Side-chain choices in a minibinder for a DUF1905 protein

The binder covers a mostly helical surface on its target, a bacterial DUF1905 domain-containing protein. Alanine, leucine and isoleucine side chains give this patch a nonpolar character, with acidic and polar groups around them.

Target sequence: MKIEYDAIIQKDEEHNGSYCDIPFDVLETFGKKRLKIKAIIDTVEYRGLLTPMGGKYGLFMNKEVRDKVGKTYGDTVHISIEEDTQPRVVEIPQDLLEAMLAADVKPFFDSLSFTHQKEYVQWILDAKKEETRQNRLLKAIEMMHNKIKTR

Starting binder sequence: NENESEEERKDREEFYKNAFNLAFSIAKNRFEKEIKEVGISEEELEKEKKKIFDKLYEEYGKKNIGNYVKLLKILIKHMIIEFKKLLKKFKQ

The two are predicted to dock like this:
Amino acid sequence: MKIEYDAIIQKDEEHNGSYCDIPFDVLETFGKKRLKIKAIIDTVEYRGLLTPMGGKYGLFMNKEVRDKVGKTYGDTVHISIEEDTQPRVVEIPQDLLEAMLAADVKPFFDSLSFTHQKEYVQWILDAKKEETRQNRLLKAIEMMHNKIKTR
Amino acid sequence: NENESEEERKDREEFYKNAFNLAFSIAKNRFEKEIKEVGISEEELEKEKKKIFDKLYEEYGKKNIGNYVKLLKILIKHMIIEFKKLLKKFKQ
């Protein structure tokens, strides 16, 4: 479901930011009160969370987005908005990927949730010394071999 | 080698031990059906594990490989060969 509309950039006086109104019923349109969205504001892509604040919806824009669009308070923008269903993907370090392939545990890793995958990867990345990283690689592969979802 | 401290030697040996045990477990899992079909006992597997450990240590455990993935790949490759020999031995 993709919704297109024009809106005026308004100032959010409580948060010292900017927003555009949402001129449609979010729950009726998307079937959810809270959802990840992808928007195109004029030509600039924006991704974020659509959630009610005080029972109302607004498309909030940070300074980076406003600068890219080249517009400010009172200006009109064209908005295209849809649910962001893009799956979250964990970027796997090459050494971990090679170790998982060598040990036949890549299919198990792929079966894990995004959160569990990220916990494994972040643990490897957090190692400051190469010796520590190598020990964590060995342990991670052992854990996956034993079907341990993560920590 | 000749510049290796006692601490470095202990670390290298522990790293080999852990990589070996993992490679052995991976190969044991890969040949699980064949081991059961031939009827190799856990006791006999443990005896063979000790022999393979010492053999591969002489070839690969005394060296500083420097890379876990490289060592694990080497150990898995040779472990598969050793398991095939073991299965052939017990079929006869």

The structures and binding effects described here may be plausible, but all are computed rather than measured.

The binder has 92 residues, and every residue mentioned with a higher number belongs to the target. On binder helix 1, Phe15, Leu22 and Ile26 rest against the target, while Ser25 and Arg30 make polar contacts. Helix 3 contributes Tyr68, Val69, Lys73 and Ile76. Each candidate is made from, and compared with, the best design so far, called the parent.

1. How should the I26P, L72P candidate rank against the parent in binding? Prediction: Far below it. Ile26 lies against the target's Ala103 and His145, while Leu72 on helix 3 has no consistent contact. The candidate cannot be placed reliably on the target. Proline lacks the backbone hydrogen that helices depend on, so either mutation could distort its helix.

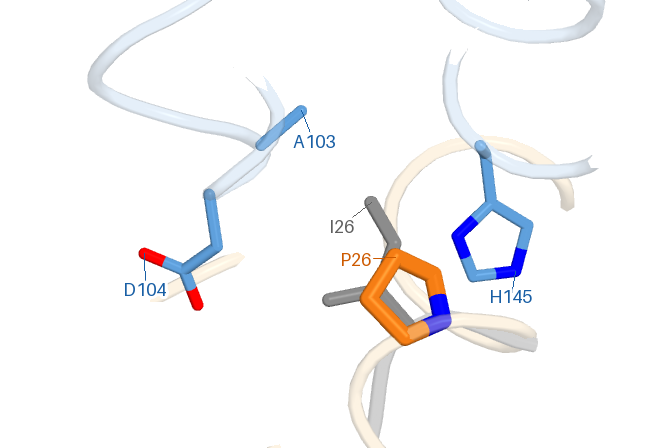
I26P laid onto the parent's pose, with the old side chain gray, the new one orange, and target residues Ala103, Asp104 and His145 blue. The close-ups each come from a single predicted structure, whose polar contacts are dashed; a bond that most other predictions lack is treated as absent in the text.

2. Could V69F with K73W weaken the interaction? Prediction: Yes, severely. In the parent, these helix 3 residues meet the target's Ala99 and Ala102, respectively. With both enlarged, no dependable binding mode emerges. The aromatic rings may hold the helices apart, though neither mutation can be blamed individually.

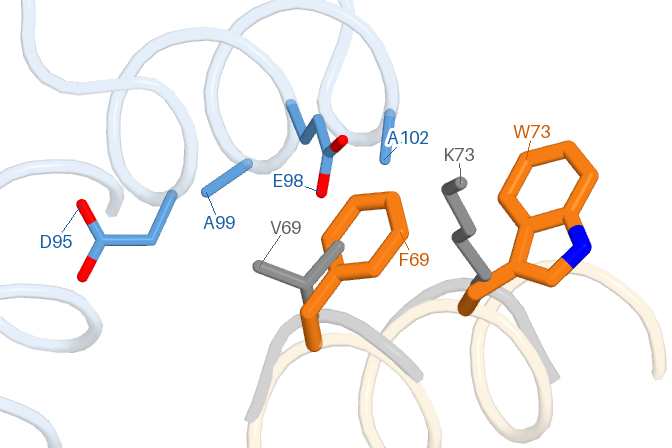
V69F and K73W beside target residues Asp95, Glu98, Ala99 and Ala102.

3. Does the I26Y, L72H candidate bind less or more avidly than the parent? Prediction: Far less avidly. Ile26's fit against the target's Ala103 and His145 gives way to an uncertain complex. Tyrosine may be too bulky there, or histidine too polar to replace leucine on helix 3.

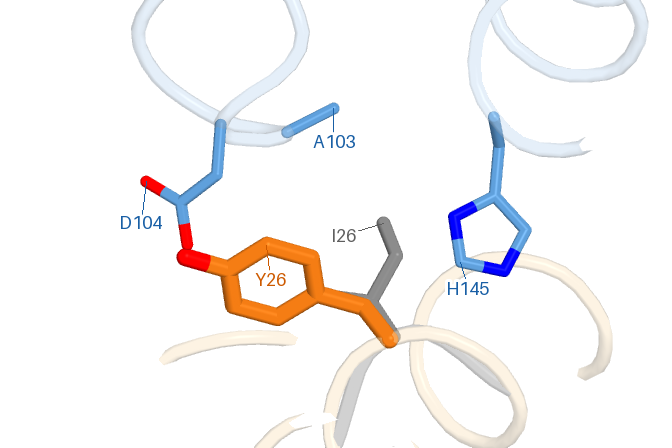
I26Y overlaid on the parent's pose, near target residues Ala103, Asp104 and His145.

4. True or false: I76E makes the binder weaker. Prediction: True, much weaker. Ile76 on helix 3 covers the target's Ala102 and Ala103, whereas the glutamate version finds no convincing placement. Alanine methyl groups cannot compensate a buried charge, which probably explains the loss.

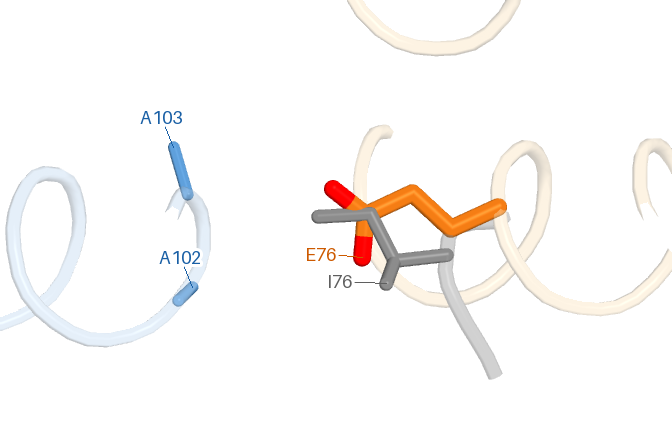
I76E facing the target's Ala102 and Ala103.

5. Does S25H damage binding? Prediction: It does; binding suffers. Ser25 on helix 1 hydrogen-bonds to the target's His145. With histidine in its place, the binder's position becomes uncertain, perhaps because the ring needs more room than this spot offers.

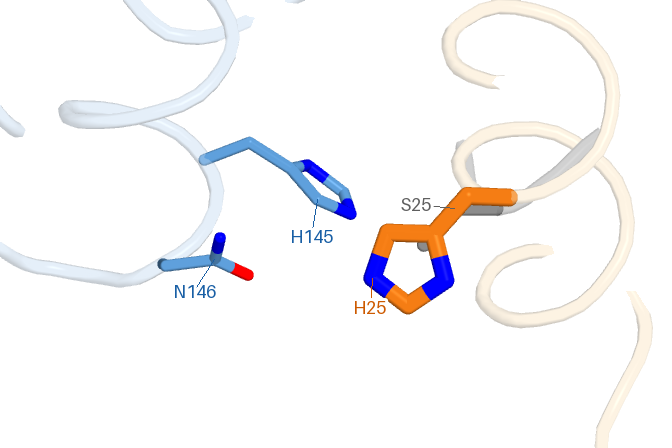
S25H near the target's His145 and Asn146.

6. Is L22K an upgrade over the parent? Prediction: No, it is a large downgrade. Leu22 on helix 1 nestles among the target's Ile141, Glu142 and His145. The lysine candidate has no well-defined docking, which suggests that nearby Glu142 cannot make up for putting a charge in a nonpolar contact.

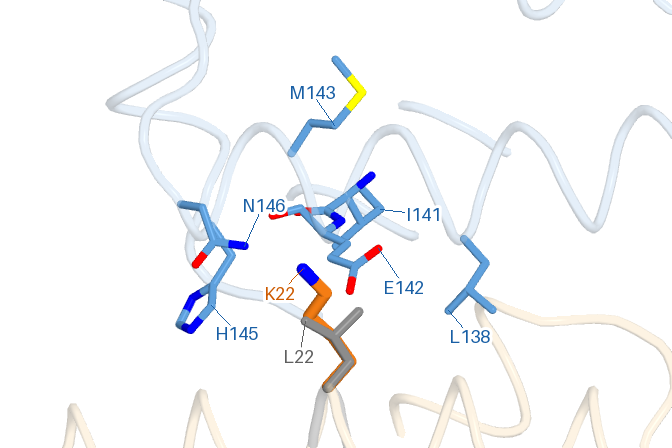
L22K laid onto the parent's pose, among target residues Leu138, Ile141, Glu142 and His145.

7. Where should A19I with S25Y rank against the parent? Prediction: Far below it. On helix 1, Ala19 only grazes the target's Leu138, and Ser25 bonds to His145. Enlarging both leaves no trustworthy arrangement. Crowding at position 25 would agree with S25H, but Ile19 may contribute too.

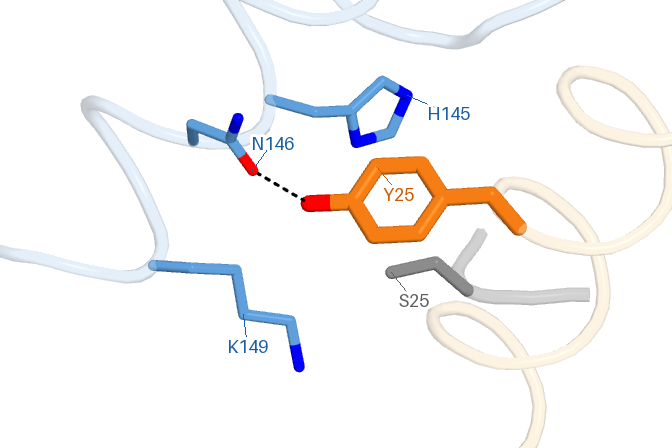
S25Y with target residues His145, Asn146 and Lys149.

8. Could K73F weaken the interaction? Prediction: Unlikely; it should stay similar. Lys73 on helix 3 touches the target's Ala102, and phenylalanine spreads over Glu98 and Ala99 as well. The wider footprint brings no clear predicted benefit, so the starting design remains the parent.

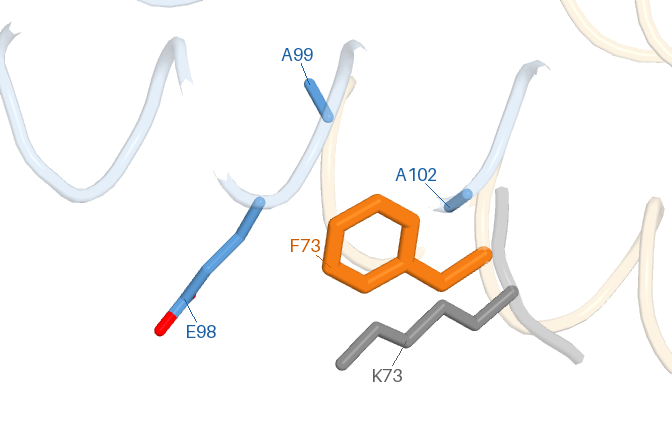
K73F alongside the target's Glu98, Ala99 and Ala102.

9. Does the A23M, G66K candidate bind less or more avidly? Prediction: More avidly. Position 23 on helix 1 has no lasting target contact before or after. In a binder loop, Lys66 brushes the target's Gln134, where glycine had no steady partner. Elsewhere, Phe15 gains contact with Gln134, Ala19 settles against Leu138, and Tyr68 hydrogen-bonds to Asp95. The benefit may be indirect and cannot be assigned to one mutation. Both are carried forward.

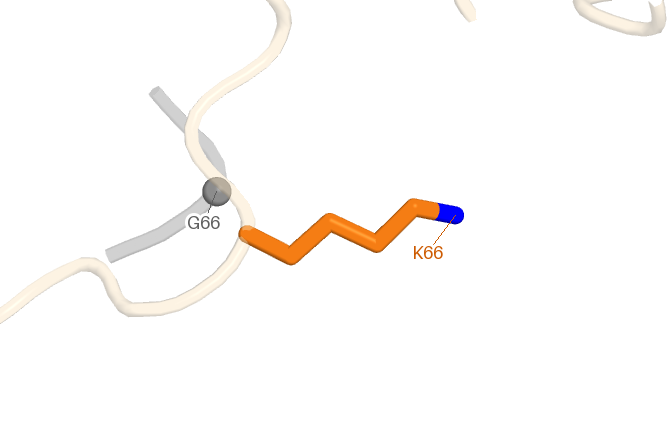
G66K, with no target residue close enough to be drawn.

10. True or false: I26L with Y68R makes the binder weaker. Prediction: True, by a wide margin. In the parent, Ile26 meets the target's Ala103 and His145, while Tyr68 bonds to Asp95 and leans on Gln134 and Leu137. The candidate's placement is unreliable. Altered branching at 26, a new charge at 68, or both could be responsible.

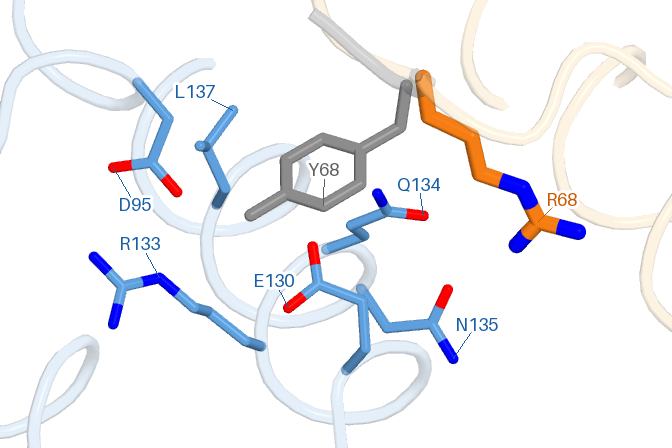
Y68R amid target residues Asp95, Arg133, Gln134 and Leu137.

11. Do E48Q and Y68A damage binding? Prediction: They don't; binding improves greatly. Position 48 on helix 2 makes no steady target contact in either form. Ala68 gives up tyrosine's bond to the target's Asp95, but still touches Leu137 and makes a backbone hydrogen bond to Gln134. Met23 now reaches Ala103 and Lys66 forms a salt bridge with Glu131, although some contacts disappear, including Ile76 with Ala102. Removing the ring may let the binder reseat, but neither mutation is tested alone. Both join the parent.

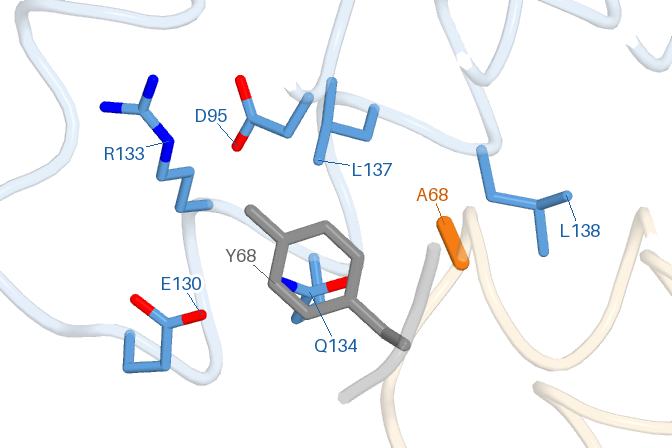
Y68A with target residues Asp95, Gln134, Leu137 and Leu138.

12. Is F15L with R30H an upgrade? Prediction: No, it is a steep downgrade. On helix 1, Leu15 keeps phenylalanine's contacts with the target's Gln134 and Leu138 and adds Asn135, while His30 loses arginine's salt bridge to Asp104. Lys66 also lets go of Glu131 and Asn135. The lost charge pairs plausibly outweigh contacts gained elsewhere, though each mutation's share is unknown.

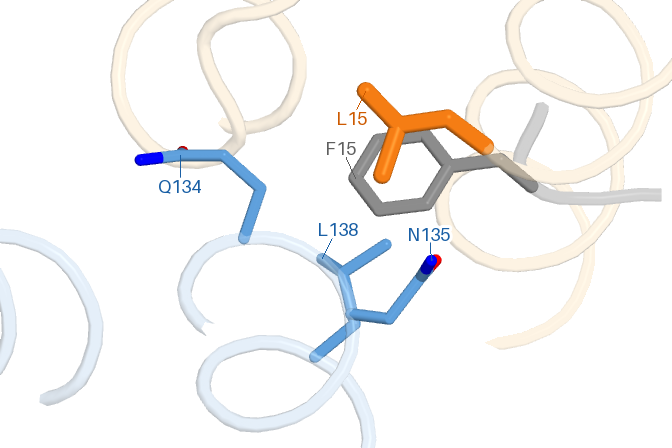
F15L beside the target's Gln134, Asn135 and Leu138.

13. How should S25A rank against the parent? Prediction: About level with it. Serine both touches and hydrogen-bonds to the target's His145, while alanine hardly reaches it. The bond therefore looks dispensable and, given S25H, small size seems to matter more. The parent keeps Ser25.

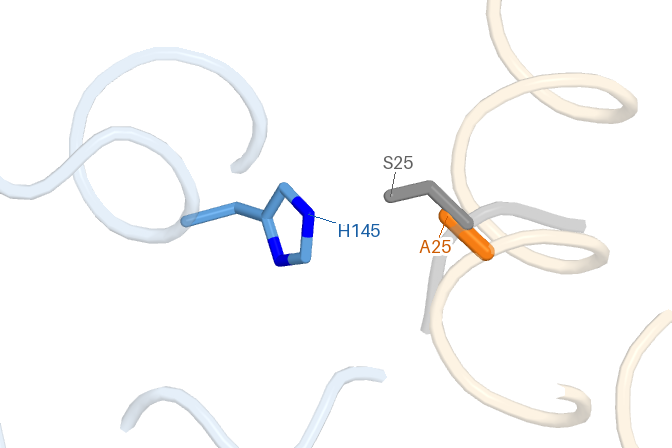
S25A next to the target's His145.

14. Could V69I weaken the interaction? Prediction: Yes, and sharply. On helix 3, both side chains contact the target's Asp95, Glu98 and Ala99, so local contacts do not explain the drop. Lys66, however, loses its packing with Glu131 and its hydrogen bond to Asn135, hinting that the extra carbon shifts the nearby loop.

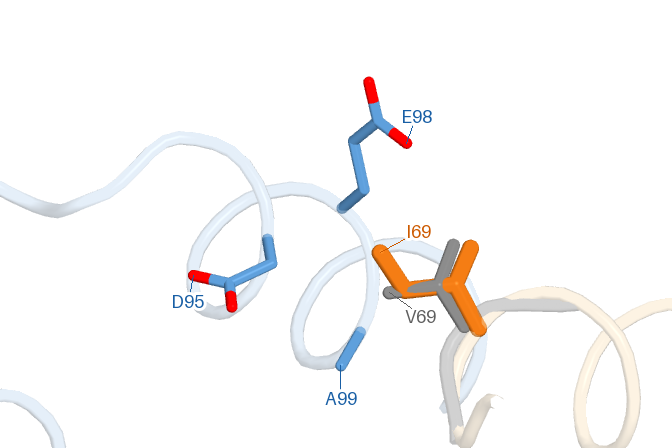
V69I with target residues Asp95, Glu98 and Ala99.

15. Does the I26V candidate bind less or more avidly? Prediction: More avidly. Valine keeps isoleucine's contact with the target's Ala103 and trades His145 for Asp104. A shorter, still branched side chain may seat helix 1 more comfortably beside this target loop. Val26 is carried forward.

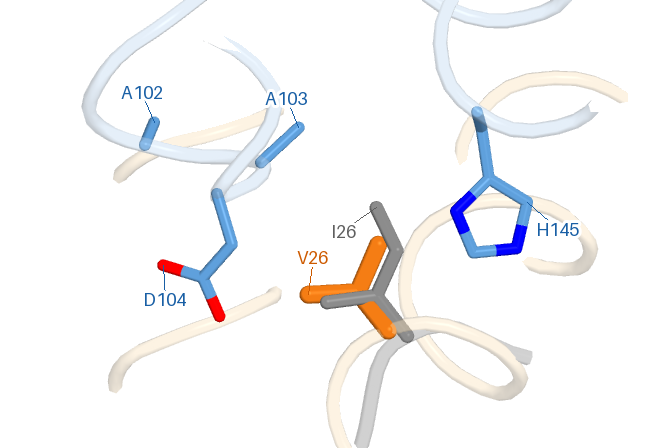
I26V near the target's Ala102, Ala103, Asp104 and His145.

16. True or false: V69T makes the binder weaker. Prediction: False; binding barely shifts. Threonine retains valine's contacts with the target's Asp95, Glu98 and Ala99 and adds a hydrogen bond to the Asp95 backbone. The two side chains are similar in shape, and the bond may just repay the cost of taking a hydroxyl out of water. Val69 stays.

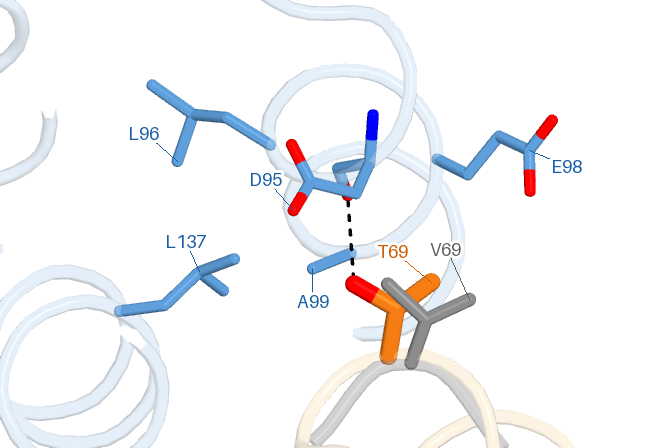
V69T among target residues Asp95, Leu96, Glu98 and Ala99.

17. Does L22Y damage binding? Prediction: It does, badly. Tyrosine touches and hydrogen-bonds to the target's Glu142 but abandons leucine's contacts with Ile141 and His145. Ser25 also stops resting against His145. The polar bond is apparently a poor exchange for leucine's fit.

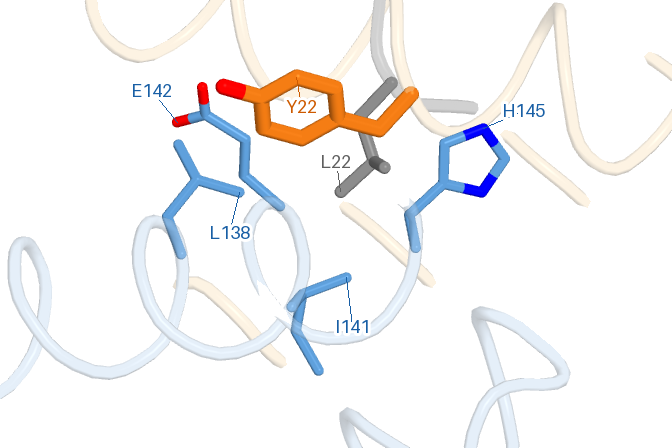
L22Y with the target's Leu138, Ile141, Glu142 and His145.

18. Is L22H an upgrade over the parent? Prediction: No, it is a major downgrade. Of leucine's target partners, histidine keeps Ile141 and loses Glu142 and His145. Together with the lysine and tyrosine results, this suggests that the site needs leucine's shape and nonpolar character.

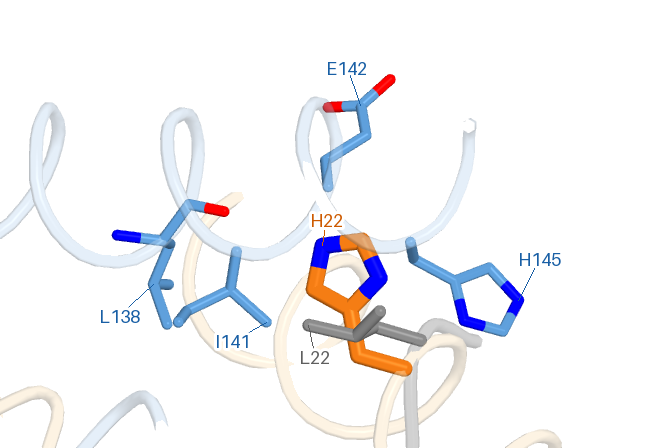
L22H beside target residues Leu138, Ile141, Glu142 and His145.

The best design overall is candidate 15, which carries A23M, I26V, E48Q, G66K and Y68A. It is predicted to bind far better than the start, and its interface is modelled with confidence.

Final binder sequence: NENESEEERKDREEFYKNAFNLMFSVAKNRFEKEIKEVGISEEELEKQKKKIFDKLYEEYGKKNIKNAVKLLKILIKHMIIEFKKLLKKFKQ

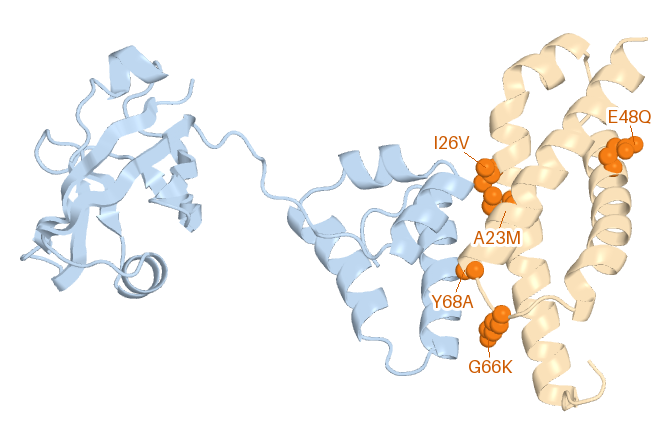
The whole final complex, with the target pale blue, the binder pale orange, and side chains that differ from the start as orange spheres.

What does this target want from a binder? On helix 1, the predictions favor leucine at 22 against the target's Ile141, Glu142 and His145, serine or alanine at 25, and valine at 26. They also support keeping Phe15 on Leu138 and Arg30 paired with Asp104, although those two are only tested together.

On helix 3, they favor a valine-sized residue at 69 and nonpolar Ile76, while position 73 accepts lysine or phenylalanine. Ala68, Met23 on helix 1 and the loop's Lys66, which pairs with the target's Glu131, belong to the preferred combination without being isolated individually.

The predictions argue against charge at 22 or 76, rings at 22 or 25, extra bulk at 69 and, probably, prolines within the helices. On this surface, compact side chains that fit are expected to count for more than an added contact or hydrogen bond.